The target is a DUF3578 domain-containing protein from Bacteroidota.

Target sequence: MKEDIKVILPAFFAQTETDSLATSHYPRFYSGLNLKAGFGQGRVARIAWIAFLGKDQKVTNGIFPVFYFFKQEHKLILAYGISEQEKPNKNWNVPPGTKTIMQYFRQFGKVPHTYGLSYVYEVYNTNLDLNYNEIESDLDKLIAYYKKIMQPK

Starting minibinder: HHDDDDDDDGSDESEDNSFFRLLLAFLRAEDNPAARRRIASQMTPKQRFRALIIALRAQRSEARSRARRRRARRHQ

This is the structural model for those sequences.
Amino acid sequence: MKEDIKVILPAFFAQTETDSLATSHYPRFYSGLNLKAGFGQGRVARIAWIAFLGKDQKVTNGIFPVFYFFKQEHKLILAYGISEQEKPNKNWNVPPGTKTIMQYFRQFGKVPHTYGLSYVYEVYNTNLDLNYNEIESDLDKLIAYYKKIMQPK
Amino acid sequence: HHDDDDDDDGSDESEDNSFFRLLLAFLRAEDNPAARRRIASQMTPKQRFRALIIALRAQRSEARSRARRRRARRHQ
């Protein structure tokens, strides 16, 4: 079955309303990338996420397209993901003027709880009905760019 | 953070894990009422109501997107 953001994201949002940390029900792959979801370790995380990992990339060490759900701020952020725990050996070449998540929240006088190192690709307001076709298009564009970066040259 | 999440709460048979598996299947069965009925029969009434609301919101978003594309084409 083809994996679809219109299936994955609604299920992900529904799970953020629970204490469940389980992730085995999510598909293992999306567009040839390893899909992983995170809801916390031992207790519920403040910021749940879905990452799309290229070869040899890990959420703890790597770069990856990622959705970060800032539930308290009602923002879903599609990001140029950069691991926080260990410094990756690859870098995004983001367009000039691209804001980090830290910079994005600071323009509203706020500081993100974590993931401030990653760069914003697009932000969606979860208080509104989301345009899942638009989100899927944005994700697929970011994945195409990611695959280009991850190619050896 | 979370390469290790595959080990976290690995029971697929907990009530919550079973629901999310069924919910994903329910959402994948878009435009297949027979399949949705079979999947819903494995849910509690509360779970069925939740699944329906989630599916309707996803459909509403999709319909709004199609309407915007039609308006854009009409103005070209």
């Amino acid at each position: 079955m083809k994996e679809d953001i219109k299936v994955i994201l609604p299920a992900f949002f529904a799970q953020t309303e629970t204490d469940s940390l389980a992730t085995s029900h999510y598909p293992r792959f999306y567009s040839g990338l390893n899909l992983k979801a995170g809801f916390g370790q031992g207790r519920v995380a403040r910021i749940a996420w879905i990452a799309f990992l290229g070869k040899d990339q890990k959420v703890t060490n790597g770069i990856f397209p990622v959705f970060y759900f800032f539930k308290q701020e009602h923002k879903l952020i599609l990001a140029y993901g950069i691991s926080e725990q260990e410094k990756p050996n690859k870098n995004w070449n983001v367009p000039p003027g691209t804001k980090t998540i830290m910079q994005y929240f600071r323009q509203f006088g706020k500081v993100p709880h974590t993931y401030g190192l990653s760069y914003v690709y697009e932000v969606y307001n979860t208080n509104l009905d989301l345009n899942y076709n638009e989100i899927e298009s944005d994700l697929d564009k970011l994945i195409a760019y990611y695959k280009k970066i991850m190619q050896p040259k | 953070h979370h390469d290790d999440d595959d080990d976290d709460d690995g029971s697929d048979e907990s009530e919550d894990n079973s629901f999310f598996r069924l919910l994903l299947a329910f959402l994948r069965a878009e435009d297949n009422p027979a399949a949705r009925r079979r999947i819903a029969s494995q849910m509690t009434p509360k779970q069925r109501f939740r699944a329906l609301i989630i599916a309707l919101r996803a459909q509403r978003s999709e319909a709004r997107s199609r309407a915007r594309r039609r308006r854009a084409r009409r103005h070209q």

All structures and binding outcomes here are computed predictions, untested by experiment.

In the binder's first helix, Asn17 grazes target Ser20, Ala22 and His25, while Phe20 packs against target Ala14, Gln15 and His25. Is Asn17→Ala + Phe20→Leu predicted to harm or help the complex? It helps, and this variant becomes the incumbent, the design on which further mutations are made. Both new residues keep their predecessors' partners, but the pose shifts: binder Asp16 settles against target Thr18, and binder Arg64 stops packing against target Asp129. Leucine may fit its patch better than a rigid ring, though neither mutation is tested alone.

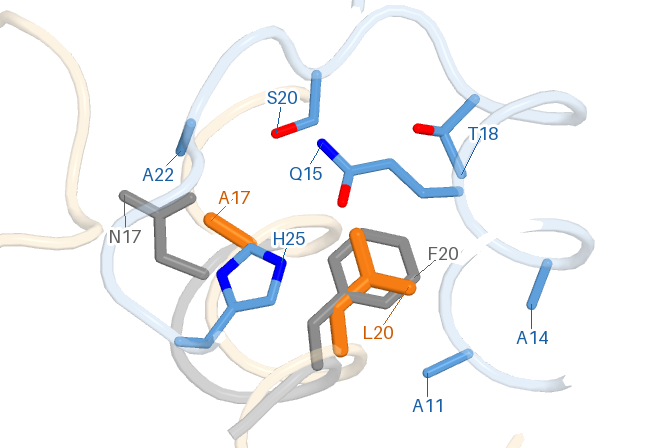
Phe20→Leu and Asn17→Ala near target Ala14, Gln15 and His25, with old side chains gray, new ones orange and target residues blue. The close-ups each come from a single predicted structure, whose polar contacts are dashed; the text follows the consensus of the predictions, so the two can differ.

Binder Arg21 brushes target His25, and Glu62, in the third helix, forms a salt bridge with target Lys6 and a hydrogen bond with Asn133. Does Arg21→Gln + Glu62→Gln weaken or strengthen predicted binding? It weakens it greatly. Gln21 now rests against His25, but Gln62 merely leans on Lys6, without either polar bond. Binder Leu24 also loses target Tyr26, and binder Arg50 its hydrogen bond to the backbone of target Ala14. Removing the negative charge opposite the lysine is the likeliest cause.

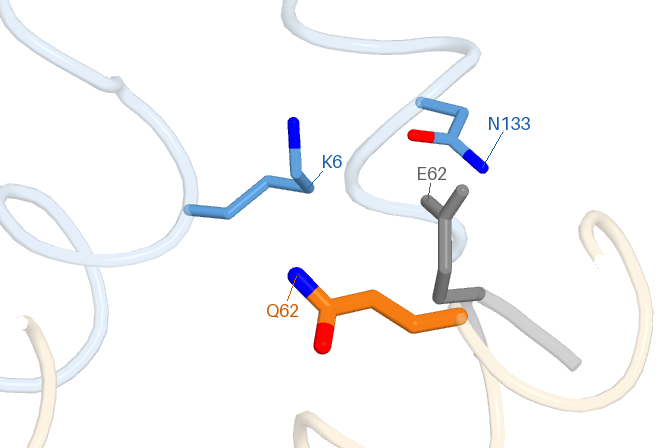
Glu62→Gln beside target Lys6 and Asn133.

Binder Leu24 touches target Val7, Ala11, His25 and Tyr26, and Leu27, a turn along the first helix, also meets Val7. Would you estimate that Leu24→Lys + Leu27→Glu improves, impairs or maintains binding? It likely impairs it severely, as no reliable pose emerges. Charged groups are costly to bury, which probably makes them poor partners for this largely nonpolar surface.

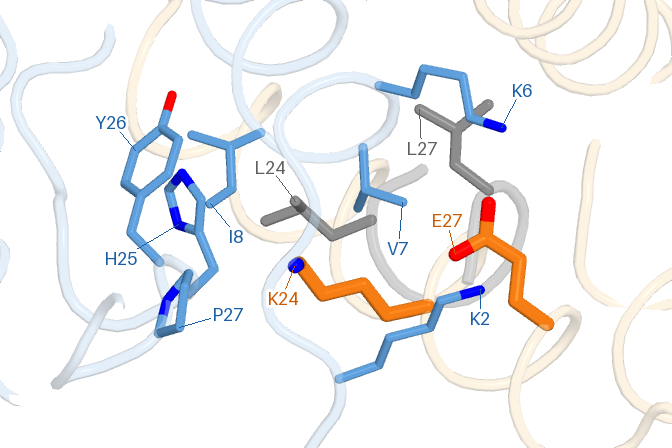
Leu24→Lys and Leu27→Glu laid onto the incumbent's pose, near target Val7, His25 and Tyr26.

Binder Leu20 lies against target Ala14, Gln15 and His25, whereas Glu30, in a loop, has no steady partner. Does predicted binding survive Leu20→Ala + Glu30→Ala intact? No, it weakens sharply, and the binder cannot be placed with confidence. Position 20 is the stronger suspect, since a methyl group cannot fill the space that leucine or phenylalanine occupies.

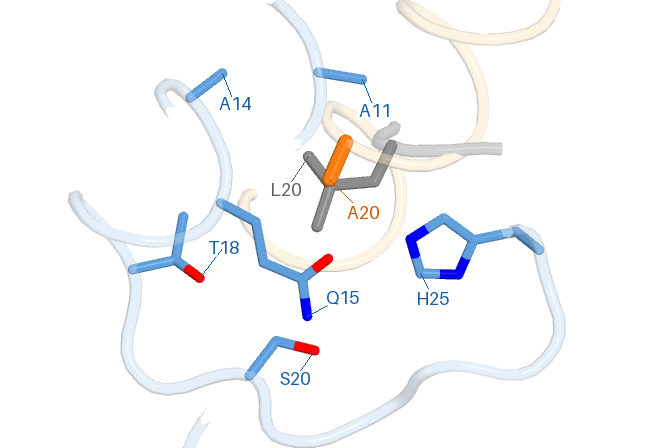
Leu20→Ala near target Ala14, Gln15 and His25.

Binder Leu24 spans target Val7, Ala11, His25 and Tyr26, while Ile54, in the third helix, sits against target Pro10. Is Leu24→Val + Ile54→Arg harmful or helpful to the modelled complex? Very harmful, leaving no dependable pose. Valine shortens a nonpolar side chain, and arginine brings a long, charged one up to the proline ring. This variant alone cannot tell which matters.

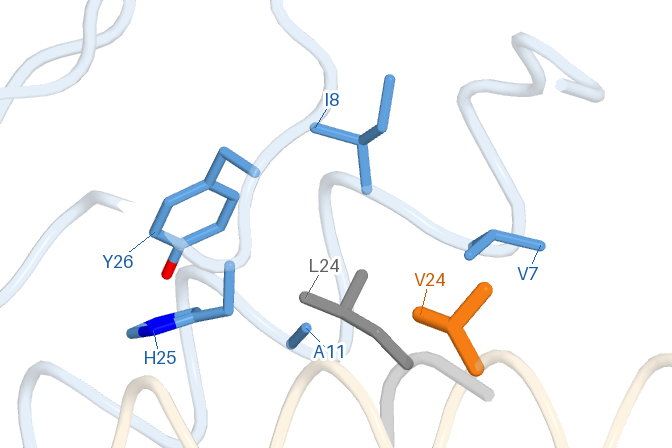
Leu24→Val laid onto the incumbent's pose, near target Val7, Ala11, His25 and Tyr26.

Binder Glu13, in the loop before the first helix, has no lasting contact, and Ala17 only skims target Ser20, Ala22 and His25. Is Glu13→Tyr + Ala17→Leu expected to weaken or strengthen binding? It weakens it considerably. Tyr13 gains target Asp19 and Ser20, Leu17 presses against Ala22 and His25, and the third helix picks up contacts with target Leu130 and Tyr132. However, binder Leu20 loses His25, Leu24 loses Tyr26, and Arg50 loses its bond to Ala14. Bulk at this edge may pry the first helix from its seat.

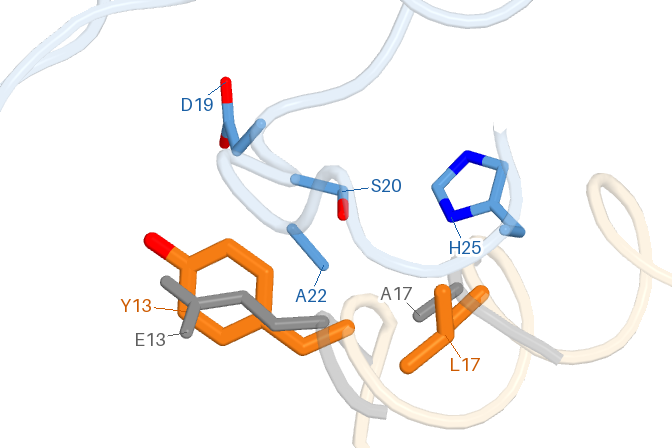
Ala17→Leu and Glu13→Tyr beside target Asp19, Ser20, Ala22 and His25.

Binder Leu27 contacts target Val7, and Ser61, in the third helix, hydrogen-bonds to the backbone of target Tyr132. Should Leu27→Tyr + Ser61→Thr improve, impair or maintain binding? The prediction is a severe impairment, with no convincing pose. Tyrosine may be too large beside Val7, and threonine, though it keeps a hydroxyl, adds a methyl group close to the target's backbone. Either could be responsible.

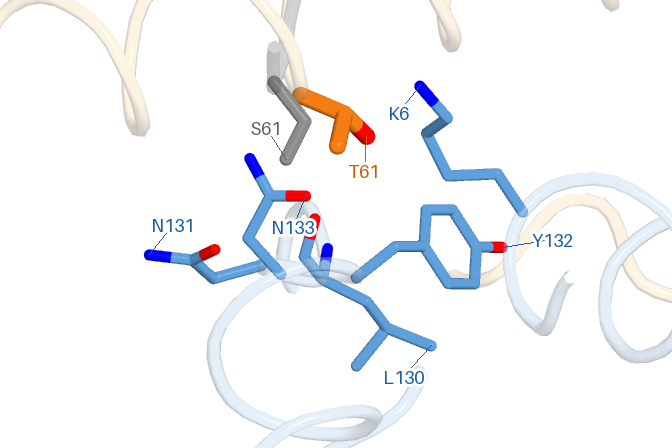
Ser61→Thr laid onto the incumbent's pose, near target Leu130, Asn131 and Tyr132.

Neither binder Asp4, in the N-terminal tail, nor Arg64, in the third helix, holds a steady target contact in the incumbent. Does binding survive Asp4→Gln + Arg64→Asn intact? Yes, it is predicted to stay about the same, and the incumbent stands. The new residues find no partners either, which probably explains the tolerance. Elsewhere, binder Ala58 gains target Tyr132, while binder Arg50 loses its bond to target Ala14.

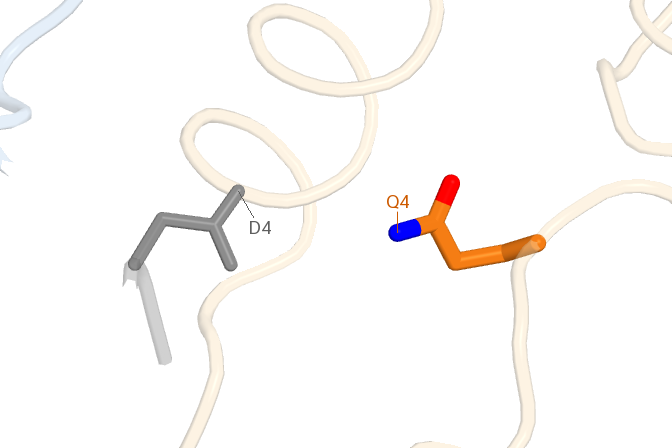
Asp4→Gln with the old binder laid onto the new pose and no target residue close enough to draw.

Binder Asp4 has no regular partner, while Leu20 covers target Ala14, Gln15 and His25. Is Asp4→Ser + Leu20→Asn predicted to be harmful or helpful? Strongly harmful, as no trustworthy pose is found. Position 4 has already tolerated glutamine, so suspicion falls on Asn20. Asparagine is close to leucine in shape but polar, suggesting that this site needs hydrophobic character as well as volume.

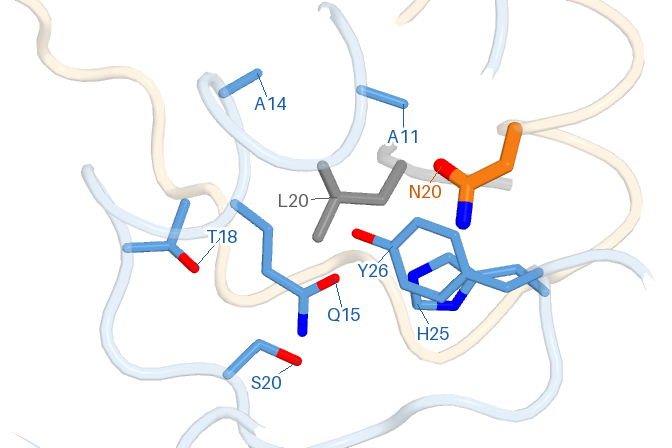
Leu20→Asn laid onto the incumbent's pose, near target Ala14, Gln15 and His25.

Binder Leu24 touches target Val7, Ala11, His25 and Tyr26, and Glu62 bonds with target Lys6 and Asn133. Does Leu24→Val + Glu62→Asp weaken or strengthen computed binding? It strengthens it, making this the new incumbent. Val24 retains only His25, while Asp62 keeps both the salt bridge and the hydrogen bond. Binder Ala58 now meets target Tyr132, and Ser61 adds a hydrogen bond to the backbone of target Leu130. The shorter acid may draw the third helix closer, though the credit cannot be divided. Since valine is tolerated here, Ile54→Arg becomes the likelier cause of the earlier pair's collapse.

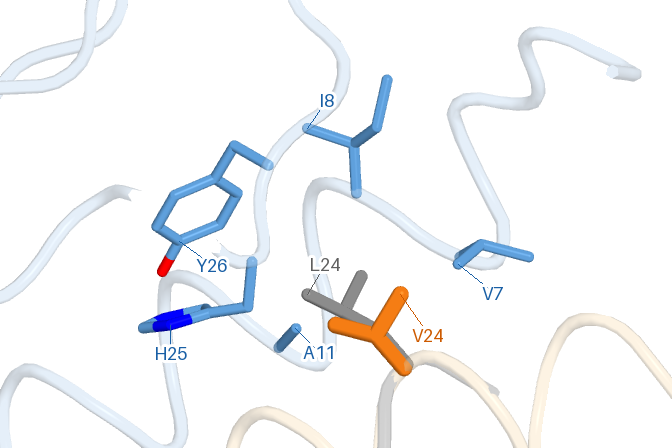
Leu24→Val near target Val7, Ala11, His25 and Tyr26.

In the binder's first helix, Asp16 rests on target Thr18 and Leu23 on target Ala11. Do you expect Asp16→Asn + Leu23→Met to improve, impair or maintain binding? It likely impairs it badly, since the pose becomes too uncertain to interpret. Both mutations look mild, and the contacts offer no clear explanation. Methionine's flexibility might matter, or the loss of a negative charge that could stabilize the start of the helix.

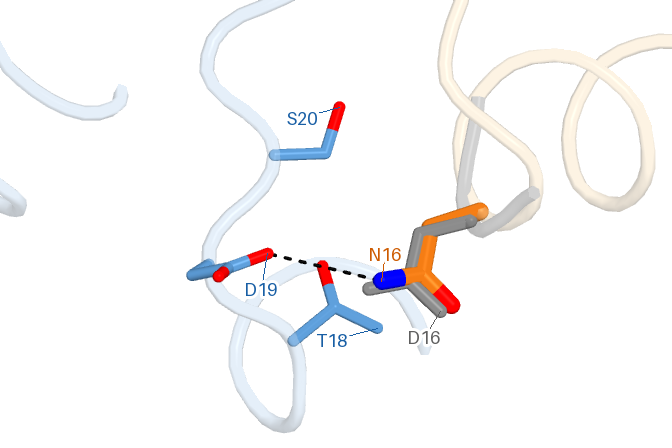
Asp16→Asn near target Thr18, Asp19 and Ser20.

In the binder's third helix, Leu52 has no stable target contact and Ala58 touches target Tyr132. Does predicted binding survive Leu52→Arg + Ala58→Val intact? Yes, and it improves, so this variant takes over as incumbent. Arg52 stays clear of the target, while Val58 reaches Lys6 and Pro10 as well as Tyr132. Its added methyl groups plausibly fill a gap among those side chains, although an indirect contribution from Arg52 cannot be excluded.

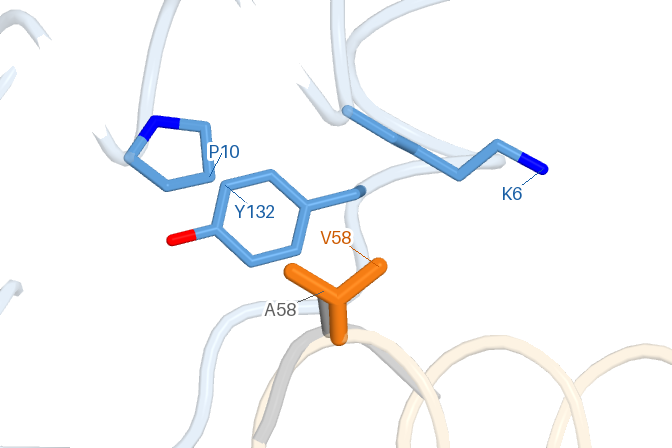
Ala58→Val among target Lys6, Pro10 and Tyr132.

Binder Leu27 packs against target Val7, and Arg50 now only grazes target Ala14 and Glu17. Is Leu27→Thr + Arg50→Lys harmful or helpful in the prediction? Very harmful, with no credible pose. Lysine preserves the charge at a marginal contact, so the shorter, more polar threonine is the likelier cause. Glutamate, tyrosine and threonine at position 27 all accompany large losses, suggesting that Val7 favors a leucine-like partner, though each comes with another mutation.

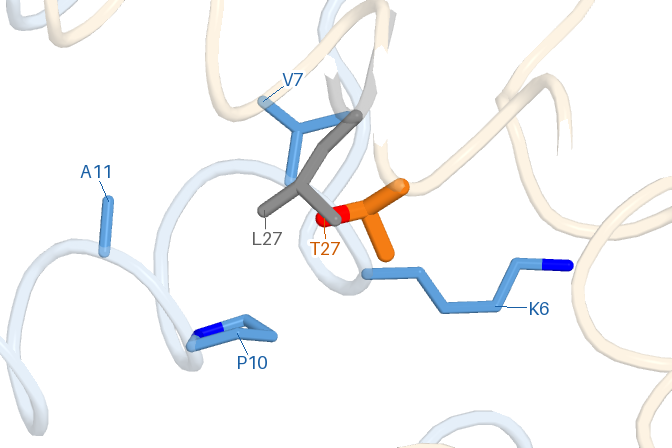
Leu27→Thr laid onto the incumbent's pose, near target Lys6, Val7, Pro10 and Ala11.

Binder Asp5 and Ser11 lie in the tail, without steady target contacts. Does Asp5→Gly + Ser11→Asp weaken or strengthen predicted binding? Neither; it holds steady, and the incumbent remains. Neither replacement engages the target, so moving a negative charge along the tail seems to matter little.

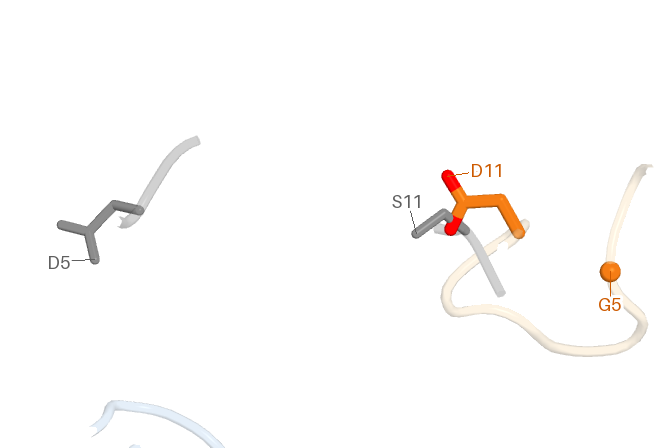
Asp5→Gly and Ser11→Asp with the old binder laid onto the new pose and no target residue in range.

Binder Asp12, like Asp5, is a tail residue with no lasting partner. Would you estimate that Asp5→Gly + Asp12→Glu improves, impairs or maintains binding? It likely maintains it, and is not carried forward. The new residues stay unengaged, yet the pose shifts and binder Arg28 loses its salt bridge to target Glu3. That bridge may therefore be dispensable.

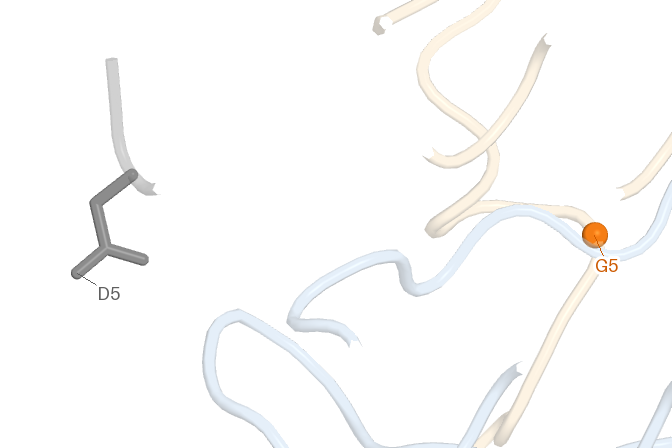
Asp5→Gly with the old binder laid onto the new pose and no target residue near enough to show.

Binder Ser11 and Asp12 both lack a consistent hold on the target. Is binding expected to survive Ser11→Asp + Asp12→Glu intact? Yes, essentially unchanged, so the incumbent stays. The added charge and longer side chain find no partner and presumably face solvent.

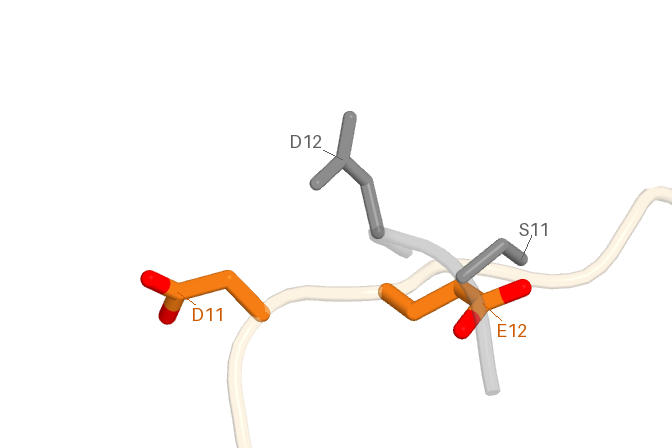
Ser11→Asp and Asp12→Glu with the old binder laid onto the new pose and no target residue in range.

Binder Asp6 and Asp9 belong to the tail's acidic run and make no steady target contact. Is Asp6→Ser + Asp9→Asn predicted to harm or help the complex? Neither; it is roughly neutral, and the incumbent is kept. The uncharged replacements also stay off the target, suggesting that these charges contribute little.

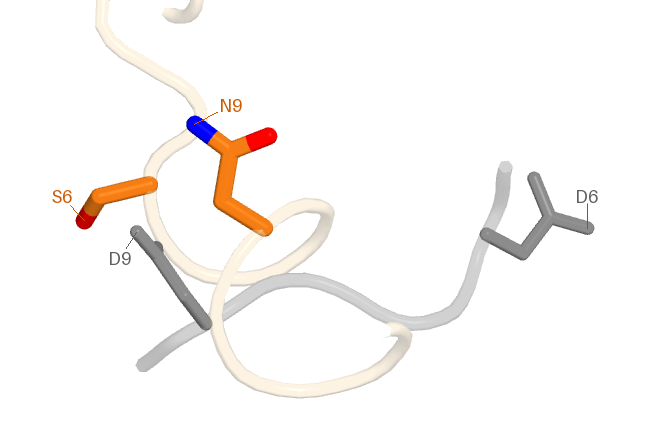
Asp6→Ser and Asp9→Asn with the old binder laid onto the new pose and no target residue close enough to draw.

The best design carries Asn17→Ala + Phe20→Leu + Leu24→Val + Leu52→Arg + Ala58→Val + Glu62→Asp. Its modelled interface is confident, and it is predicted to be far better than the start.

Final sequence: HHDDDDDDDGSDESEDASFLRLLVAFLRAEDNPAARRRIASQMTPKQRFRARIIALRVQRSDARSRARRRRARRHQ

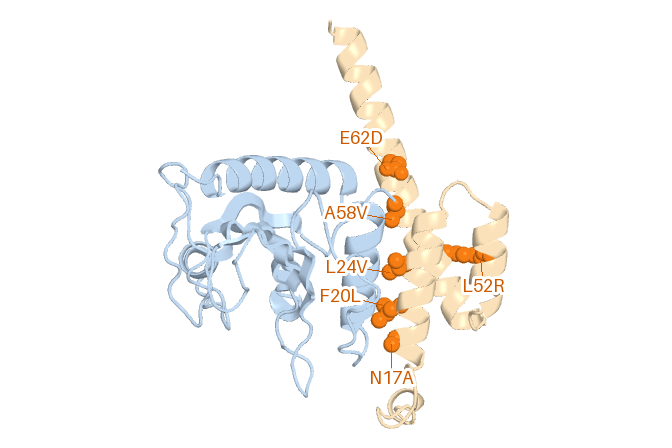
The whole final complex, with the target pale blue, the binder pale orange and side chains that differ from the start as orange spheres.

Against this target, the predictions favor a first helix with an aliphatic face: binder Leu20 against target Ala14, Gln15 and His25, Leu23 against Ala11, Val24 against His25, and Leu27 against Val7. At its edges, binder Asp16 meets target Thr18, and Arg28 meets Met1, Glu3 and Val7.

On the third helix, they favor a compact hydrophobic residue at 58, among target Lys6, Pro10 and Tyr132, and an acid at 62, facing Lys6 and Asn133. Binder Ser61 and Ser65 supply small hydrogen-bonding side chains for the target's Asn131–Asn133 stretch, while Arg64 bonds to the backbone of target Leu130.

With the caution that every mutation comes paired, the predictions argue against polar or charged residues on the aliphatic face, a very small residue at 20, bulk at 13 and 17, arginine at 54 and a neutral residue at 62. Even conservative swaps at 16, 23 and 61 appear in much poorer variants. The tail before position 13 tolerates change but offers no predicted gain.